Substitutions in a nanobody designed against a flavohemoprotein

The target was a flavohemoprotein from Rhodobacterales, possibly a single domain of it: MSTETNEERLLKESFERLESDFDRFSTYFYDALFVRAPELRELFRDDLAGQGMRFMTTLRELVLNIQDANGDTERLAELGGYHANLGVRAENFAPMEEALVDTLRHTLRDGFTPELEKAWRGAYAKISSAMVRAGGIS

The starting nanobody, numbered sequentially: DVQLQESGGGLVQAGGSLRLSCAASGSVDDFIEMGWWRQAPGKEREFVARIFITILRSLADSVKGRFTISIDSAENTLALQMNRLKPEDTAVYYCFAFDTKKYWGQGTQVTVSS

A model of the two together, with the target as the first chain:
Amino acid sequence: MSTETNEERLLKESFERLESDFDRFSTYFYDALFVRAPELRELFRDDLAGQGMRFMTTLRELVLNIQDANGDTERLAELGGYHANLGVRAENFAPMEEALVDTLRHTLRDGFTPELEKAWRGAYAKISSAMVRAGGIS
Amino acid sequence: DVQLQESGGGLVQAGGSLRLSCAASGSVDDFIEMGWWRQAPGKEREFVARIFITILRSLADSVKGRFTISIDSAENTLALQMNRLKPEDTAVYYCFAFDTKKYWGQGTQVTVSS
Repeated sequence: MSTETNEERLLKESFERLESDFDRFSTYFYDALFVRAPELRELFRDDLAGQGMRFMTTLRELVLNIQDANGDTERLAELGGYHANLGVRAENFAPMEEALVDTLRHTLRDGFTPELEKAWRGAYAKISSAMVRAGGIS
Repeated sequence: DVQLQESGGGLVQAGGSLRLSCAASGSVDDFIEMGWWRQAPGKEREFVARIFITILRSLADSVKGRFTISIDSAENTLALQMNRLKPEDTAVYYCFAFDTKKYWGQGTQVTVSS
């Protein structure tokens, strides 16, 4: 067994590619989200106006800063609580998943393989579950 | 509540190897984070290694290249393979897990003799 799994490598490499244009990547994510779930636009109004984009910003920090073990666990609890305060419900994480996949496919083009999609969907499932449980989202 | 139980500690000569295991009462695949911390006598508990979302590994600089962290889903265990052990690695090693709460094991002693 290698010290770095193929999934781990794919996640890190894909996000490093996106980091160079993170604002555009994030803007596309929220646009894709609001196409899929227009009702969420009102919930995220203040987040977007304040340039918070807290979901995408925290996701970036978690993926790129994984070696800061002392802080990462609590970031997910805080992120979940933040979204609960916006009024986000557990069911909203399904359209958020699809928006994330849309954005990755759009940004990475030929680099967005079925293998990479599977890796990101798996990672998203664990992150969203932790947000729901730790953040008190119903 | 989740219970964590470490095993595999012991006495080993410098340059040797040990494999620590952590059995969890819940599924190891369901934690957002699992990892290993250690505490040497007279020192504070320090980070050793972790796996985030069962995929992303992180190791302390002092153990990179020597230690490997992994999850064995079939055995439902978290493992720490420790190679090229040094006397400085002597410590009690604690398994750590997080989902909505933080869980710690009781610890297992690793002693590396010169």

All structures and binding effects here were computed rather than measured, and could be mistaken.

In silico, the affinity of the D30Q+R50I+I55L design declined relative to the starting baseline. Binder Arg50 had formed a salt bridge with target Asp72, Ile55 had rested against target Glu7, Glu8 and Ala123, and Asp30 had only grazed target Arg133. The variant could not be placed reliably. Leaving Asp72 without a polar partner was one plausible cost.

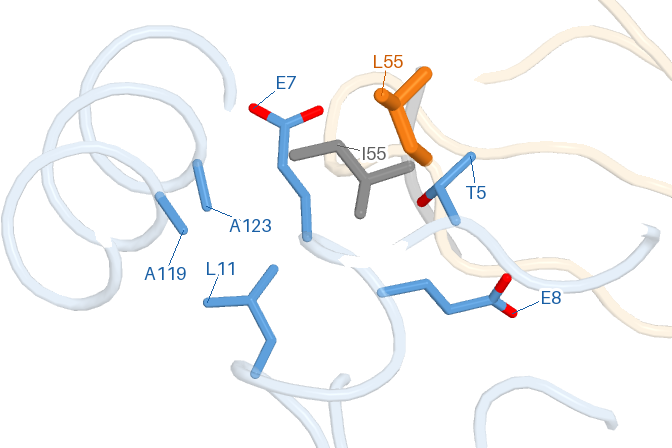
I55L, overlaid on the baseline pose near target Glu7, Glu8 and Ala123, with the old side chain gray, the new one orange and target residues blue. Each close-up shows one of several predicted models, with close polar atoms joined by dashes; the text goes by what most predictions agree on, which may be fewer bonds.

Following R50N+F98Y, the complex showed impaired predicted binding. Phe98 had lain against target Thr73, and no dependable pose showed where the added hydroxyl went. Asparagine, though polar, may have been too short to take over from Arg50 at target Asp72.

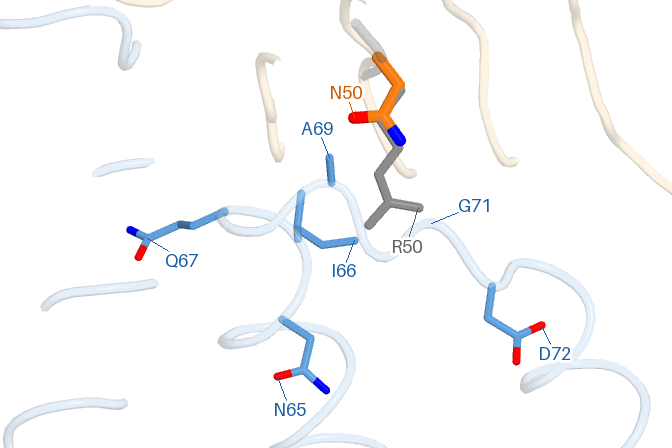
R50N near target Ala69 and Asp72.

E33F+R50F+I53T was expected to weaken binding, and its placement was uncertain. Glu33 had hardly met the target, but Ile53 had contacted target Ala123, Lys126 and Ile127, a largely nonpolar patch that threonine might suit less well. Phe50 also offered target Asp72 no hydrogen bond.

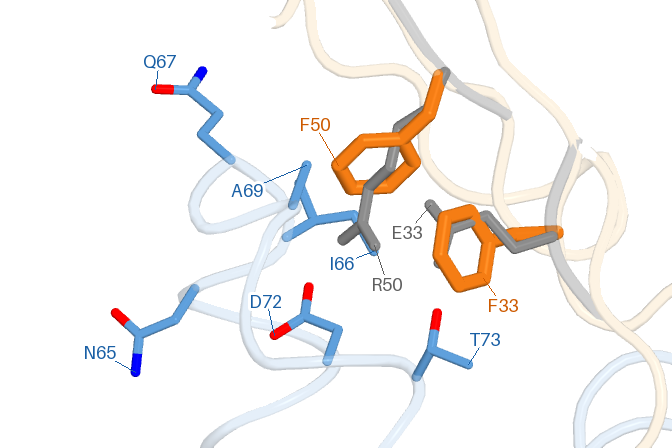
R50F and E33F, overlaid on the baseline pose near target Ala69, Asp72 and Thr73.

In this binder, R50H+I55R+R57H reduced modelled binding and left no convincing pose. Arg50 and Arg57 had paired with target Asp72 and Glu8, respectively. Histidine is shorter and mostly neutral, so both salt bridges were probably forfeited, while Arg55 replaced a compact nonpolar side chain with a long charged one.

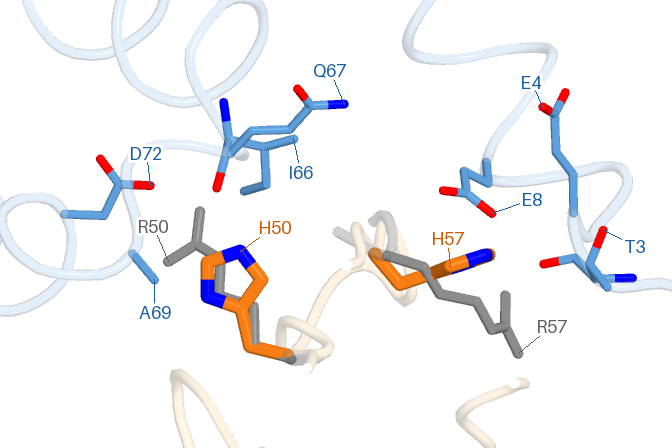
R57H and R50H, overlaid on the baseline pose near target Glu8 and Asp72.

With T54Y+R57Y, the binder was predicted to bind worse. Thr54 had sat against target Lys126, and Arg57 had held target Glu8 through both its charge and its backbone. The new arrangement was unresolved, but lost charge at 57 or excess bulk at 54 could have been responsible.

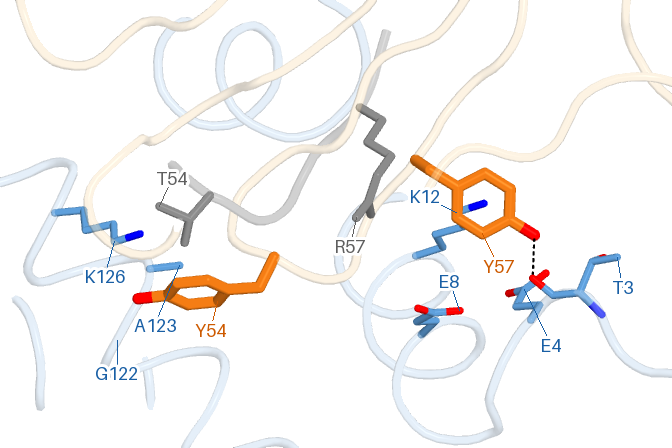
R57Y and T54Y near target Glu8 and Lys126.

When R50Y+S58R was made, predicted binding went up sharply, and this design became the baseline. Tyr50 replaced the salt bridge to target Asp72 with a hydrogen bond and lay against target Asn70. Ser58 had merely touched target Ile66, whereas Arg58 took over the salt bridge to Asp72, hydrogen-bonded to the target's Leu62 backbone and leaned on its Asn65. The binder shifted, bringing Ile32 against target Arg133 and separating Lys102 from target Glu74. Giving Asp72 two partners may explain the gain, although neither substitution was tested alone.

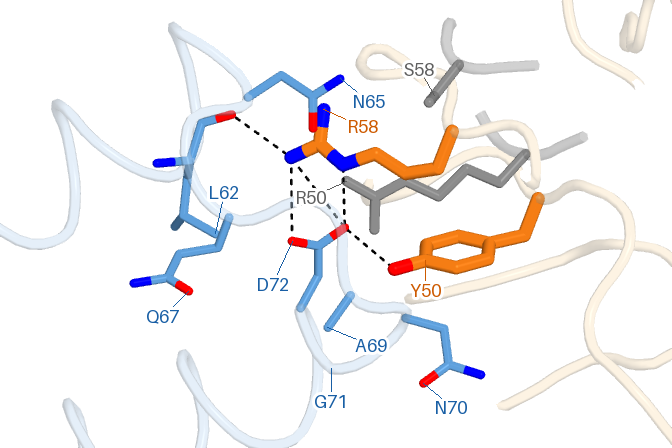
R50Y and S58R near target Leu62, Asn65, Asn70 and Asp72.

The computed affinity of the F52H+I53E design fell far below the baseline. Phe52 had nestled among target Leu62, Asp72, Thr73 and Leu76, with Ile53 against target Ile127. No reliable pose emerged. Burying polar or charged groups against these aliphatic side chains would likely cost hydration with little in return.

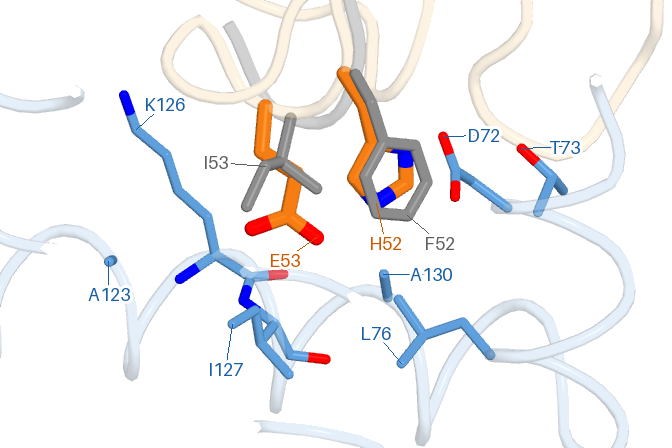
F52H and I53E, overlaid on the baseline pose near target Leu76 and Ile127.

After F52I+I53W, modelled binding was severely impaired, with no settled pose. Both positions stayed hydrophobic, so shape was the likelier problem. Tryptophan may have crowded target Ile127, or isoleucine, branching close to the backbone, may have fitted poorly beside target Leu76.

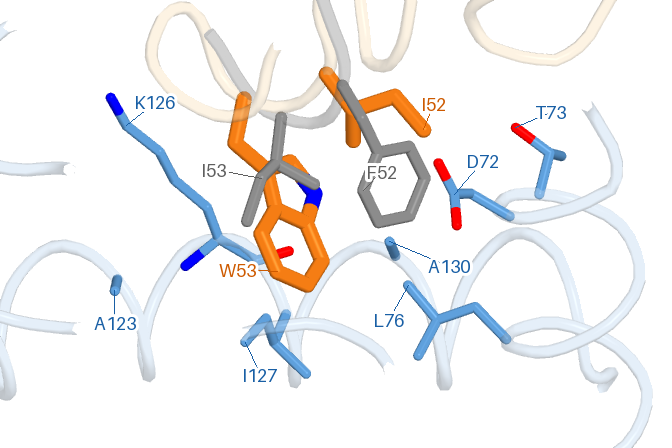
I53W and F52I, overlaid on the baseline pose near target Leu76 and Ile127.

F52L+I53F was predicted to weaken binding greatly, and it too could not be positioned with confidence. Like the previous design, it removed the ring beside target Leu62 and Leu76 and added one beside target Ile127. Limited room at 53 would explain both results, but the effects remained entangled.

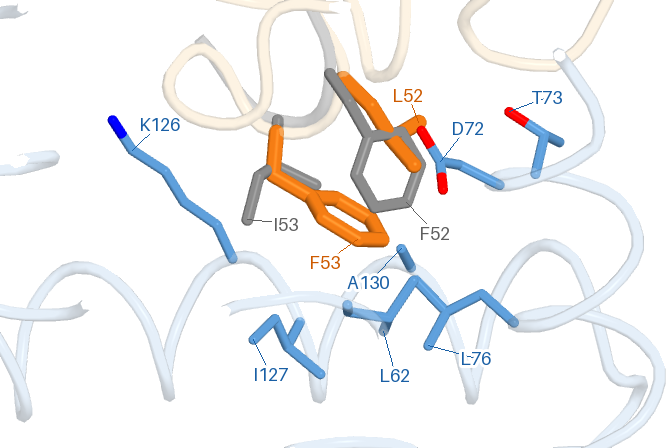
F52L and I53F, overlaid on the baseline pose near target Leu62, Leu76 and Ile127.

E33H+T54S reduced computed binding heavily. Glu33 had hydrogen-bonded to target Thr73, and Thr54 to target Lys126. Serine retains a hydroxyl, which made histidine the stronger suspect, though no trustworthy pose was available to check this.

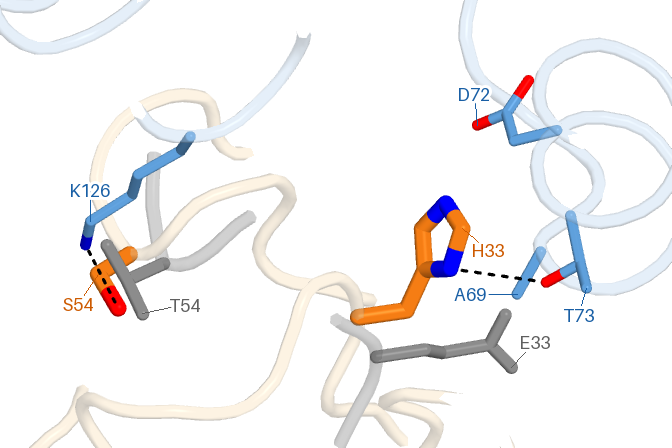
E33H and T54S near target Thr73 and Lys126.

With F52L+L56F+T100P, the binder was expected to bind better, and all three substitutions entered the baseline. Leu56 had only skimmed the target, whereas Phe56 settled against target Leu11, Leu62 and Val63, plausibly burying more hydrophobic surface. Leu52 kept target Leu62 and Leu76 but released Asp72 and Thr73, and Pro100 met target Ala134 where threonine had met Arg133. As the pose shifted, Tyr50 and Arg58 lost their bonds to target Asp72, and Glu33 traded its hydrogen bond to target Thr73 for one to the Glu74 backbone. Leucine was evidently acceptable at 52, pointing to Phe53 as the likelier fault in F52L+I53F.

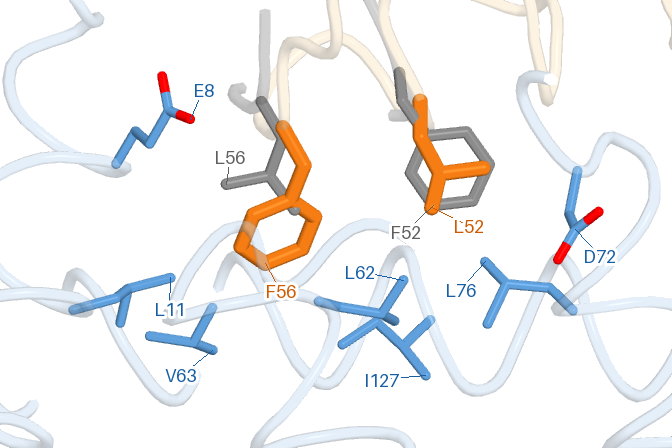
L56F and F52L near target Leu11, Leu62, Val63 and Leu76.

When I32V+L52F was made, predicted binding went down. Val32 still touched target Ala130, and Phe52 added target Asp72 to its contacts with Leu62 and Leu76. Glu33 switched its hydrogen bond back to target Thr73, Tyr50 gained one to the target's Ala69 backbone, and Phe47 left target Gly71. These exchanges did not clearly explain the decline.

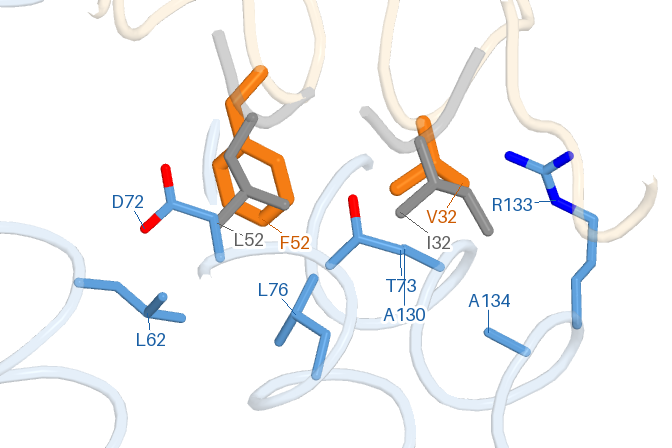
L52F and I32V near target Leu62, Leu76 and Ala130.

In silico, the affinity of the I53V+T54S design improved, making it the new baseline. Val53 kept target Lys126 but gave up Ile127, and Ser54 preserved the hydrogen bond to Lys126. Nearby, Glu33 bonded to target Thr73 instead of Glu74, Tyr50 bonded to the target's Ala69 backbone, and Leu52 reached target Asp72, while contacts with target Gly71 disappeared. Removing a carbon from each side chain may have let CDR2 seat more comfortably. The result also strengthened the suspicion against histidine in E33H+T54S.

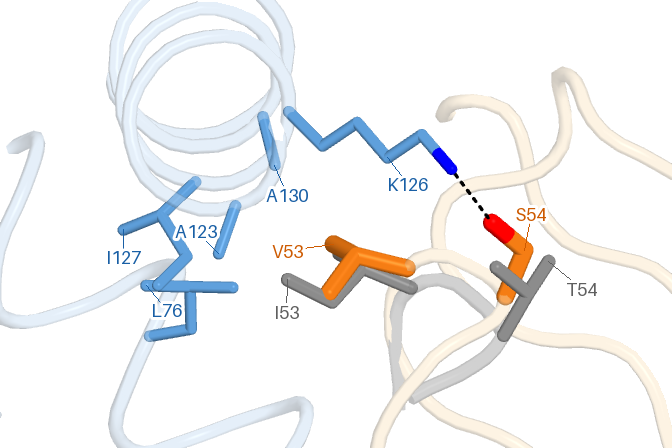
I53V and T54S near target Lys126 and Ile127.

Following Y50R+D99T, modelled binding was essentially unchanged, so the baseline stayed. Arg50 formed a salt bridge with target Asp72 in place of tyrosine's hydrogen bonds to Ala69 and Asp72. Position 99 only brushed target Arg133 before and after. Arg57 gained a salt bridge with target Glu8, but Phe47 lost target Ala69 and Asn70, and Ile32 lost Arg133. The gains and losses apparently balanced.

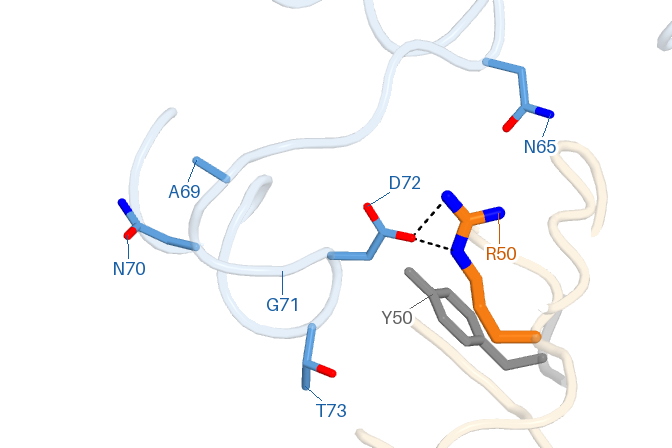
Y50R near target Ala69 and Asp72.

L52F+I55R+R58S was expected to weaken binding drastically, and it gave no credible pose. Arg58 had bridged target Glu8 and Asp72 while bonding to the Leu62 backbone, a span serine could not cover. Ile55 had fitted among target Glu7, Glu8, Ala123 and Lys126, and Leu52 against target Asp72, Thr73 and Leu76. Losing Arg58 was probably costly, but Phe52 and Arg55 had each appeared in other weaker designs.

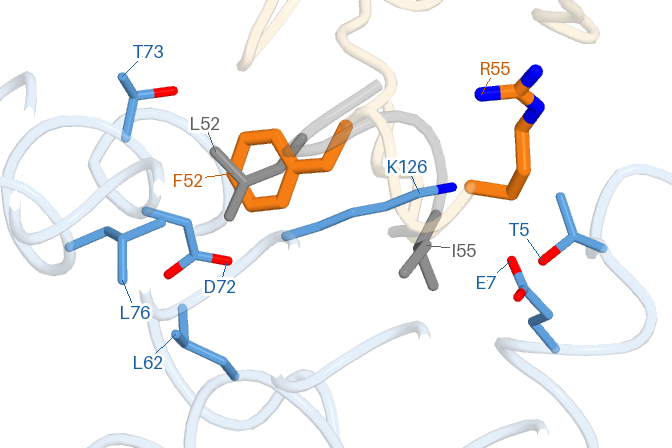
L52F and I55R, overlaid on the baseline pose near target Glu7, Leu76 and Lys126.

The best design overall carried R50Y+F52L+I53V+T54S+L56F+S58R+T100P. It had a confidently modelled interface and far better predicted binding than the start.

Its sequence was: DVQLQESGGGLVQAGGSLRLSCAASGSVDDFIEMGWWRQAPGKEREFVAYILVSIFRRLADSVKGRFTISIDSAENTLALQMNRLKPEDTAVYYCFAFDPKKYWGQGTQVTVSS

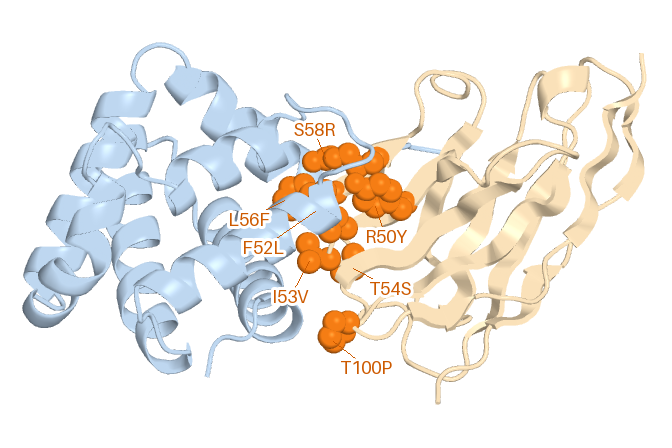
The final complex, with the target pale blue, the binder pale orange and substituted side chains as orange spheres.

The predictions favored an interface carried mainly by the binder's CDR2. Target Asp72 and Glu8 were best served by arginine at 58, alongside a long hydrogen-bond donor, tyrosine or arginine, at 50, and with Arg57 retained. The hydrophobic surface around target Leu11, Val63, Leu76 and Ile127 suited phenylalanine at 56 and leucine at 52. Near target Lys126, the models preferred a small aliphatic residue at 53, a small hydroxyl at 54 and isoleucine at 55. Outside CDR2, Glu33 engaged target Thr73, while Ile32 and Pro100 lay against target Arg133.

The predictions argued against aromatic or polar residues at 53, rings at 33, arginine at 55, removing the arginines at 57 or 58, and short or purely nonpolar residues at 50. Because every design combined substitutions, these preferences remained inferences.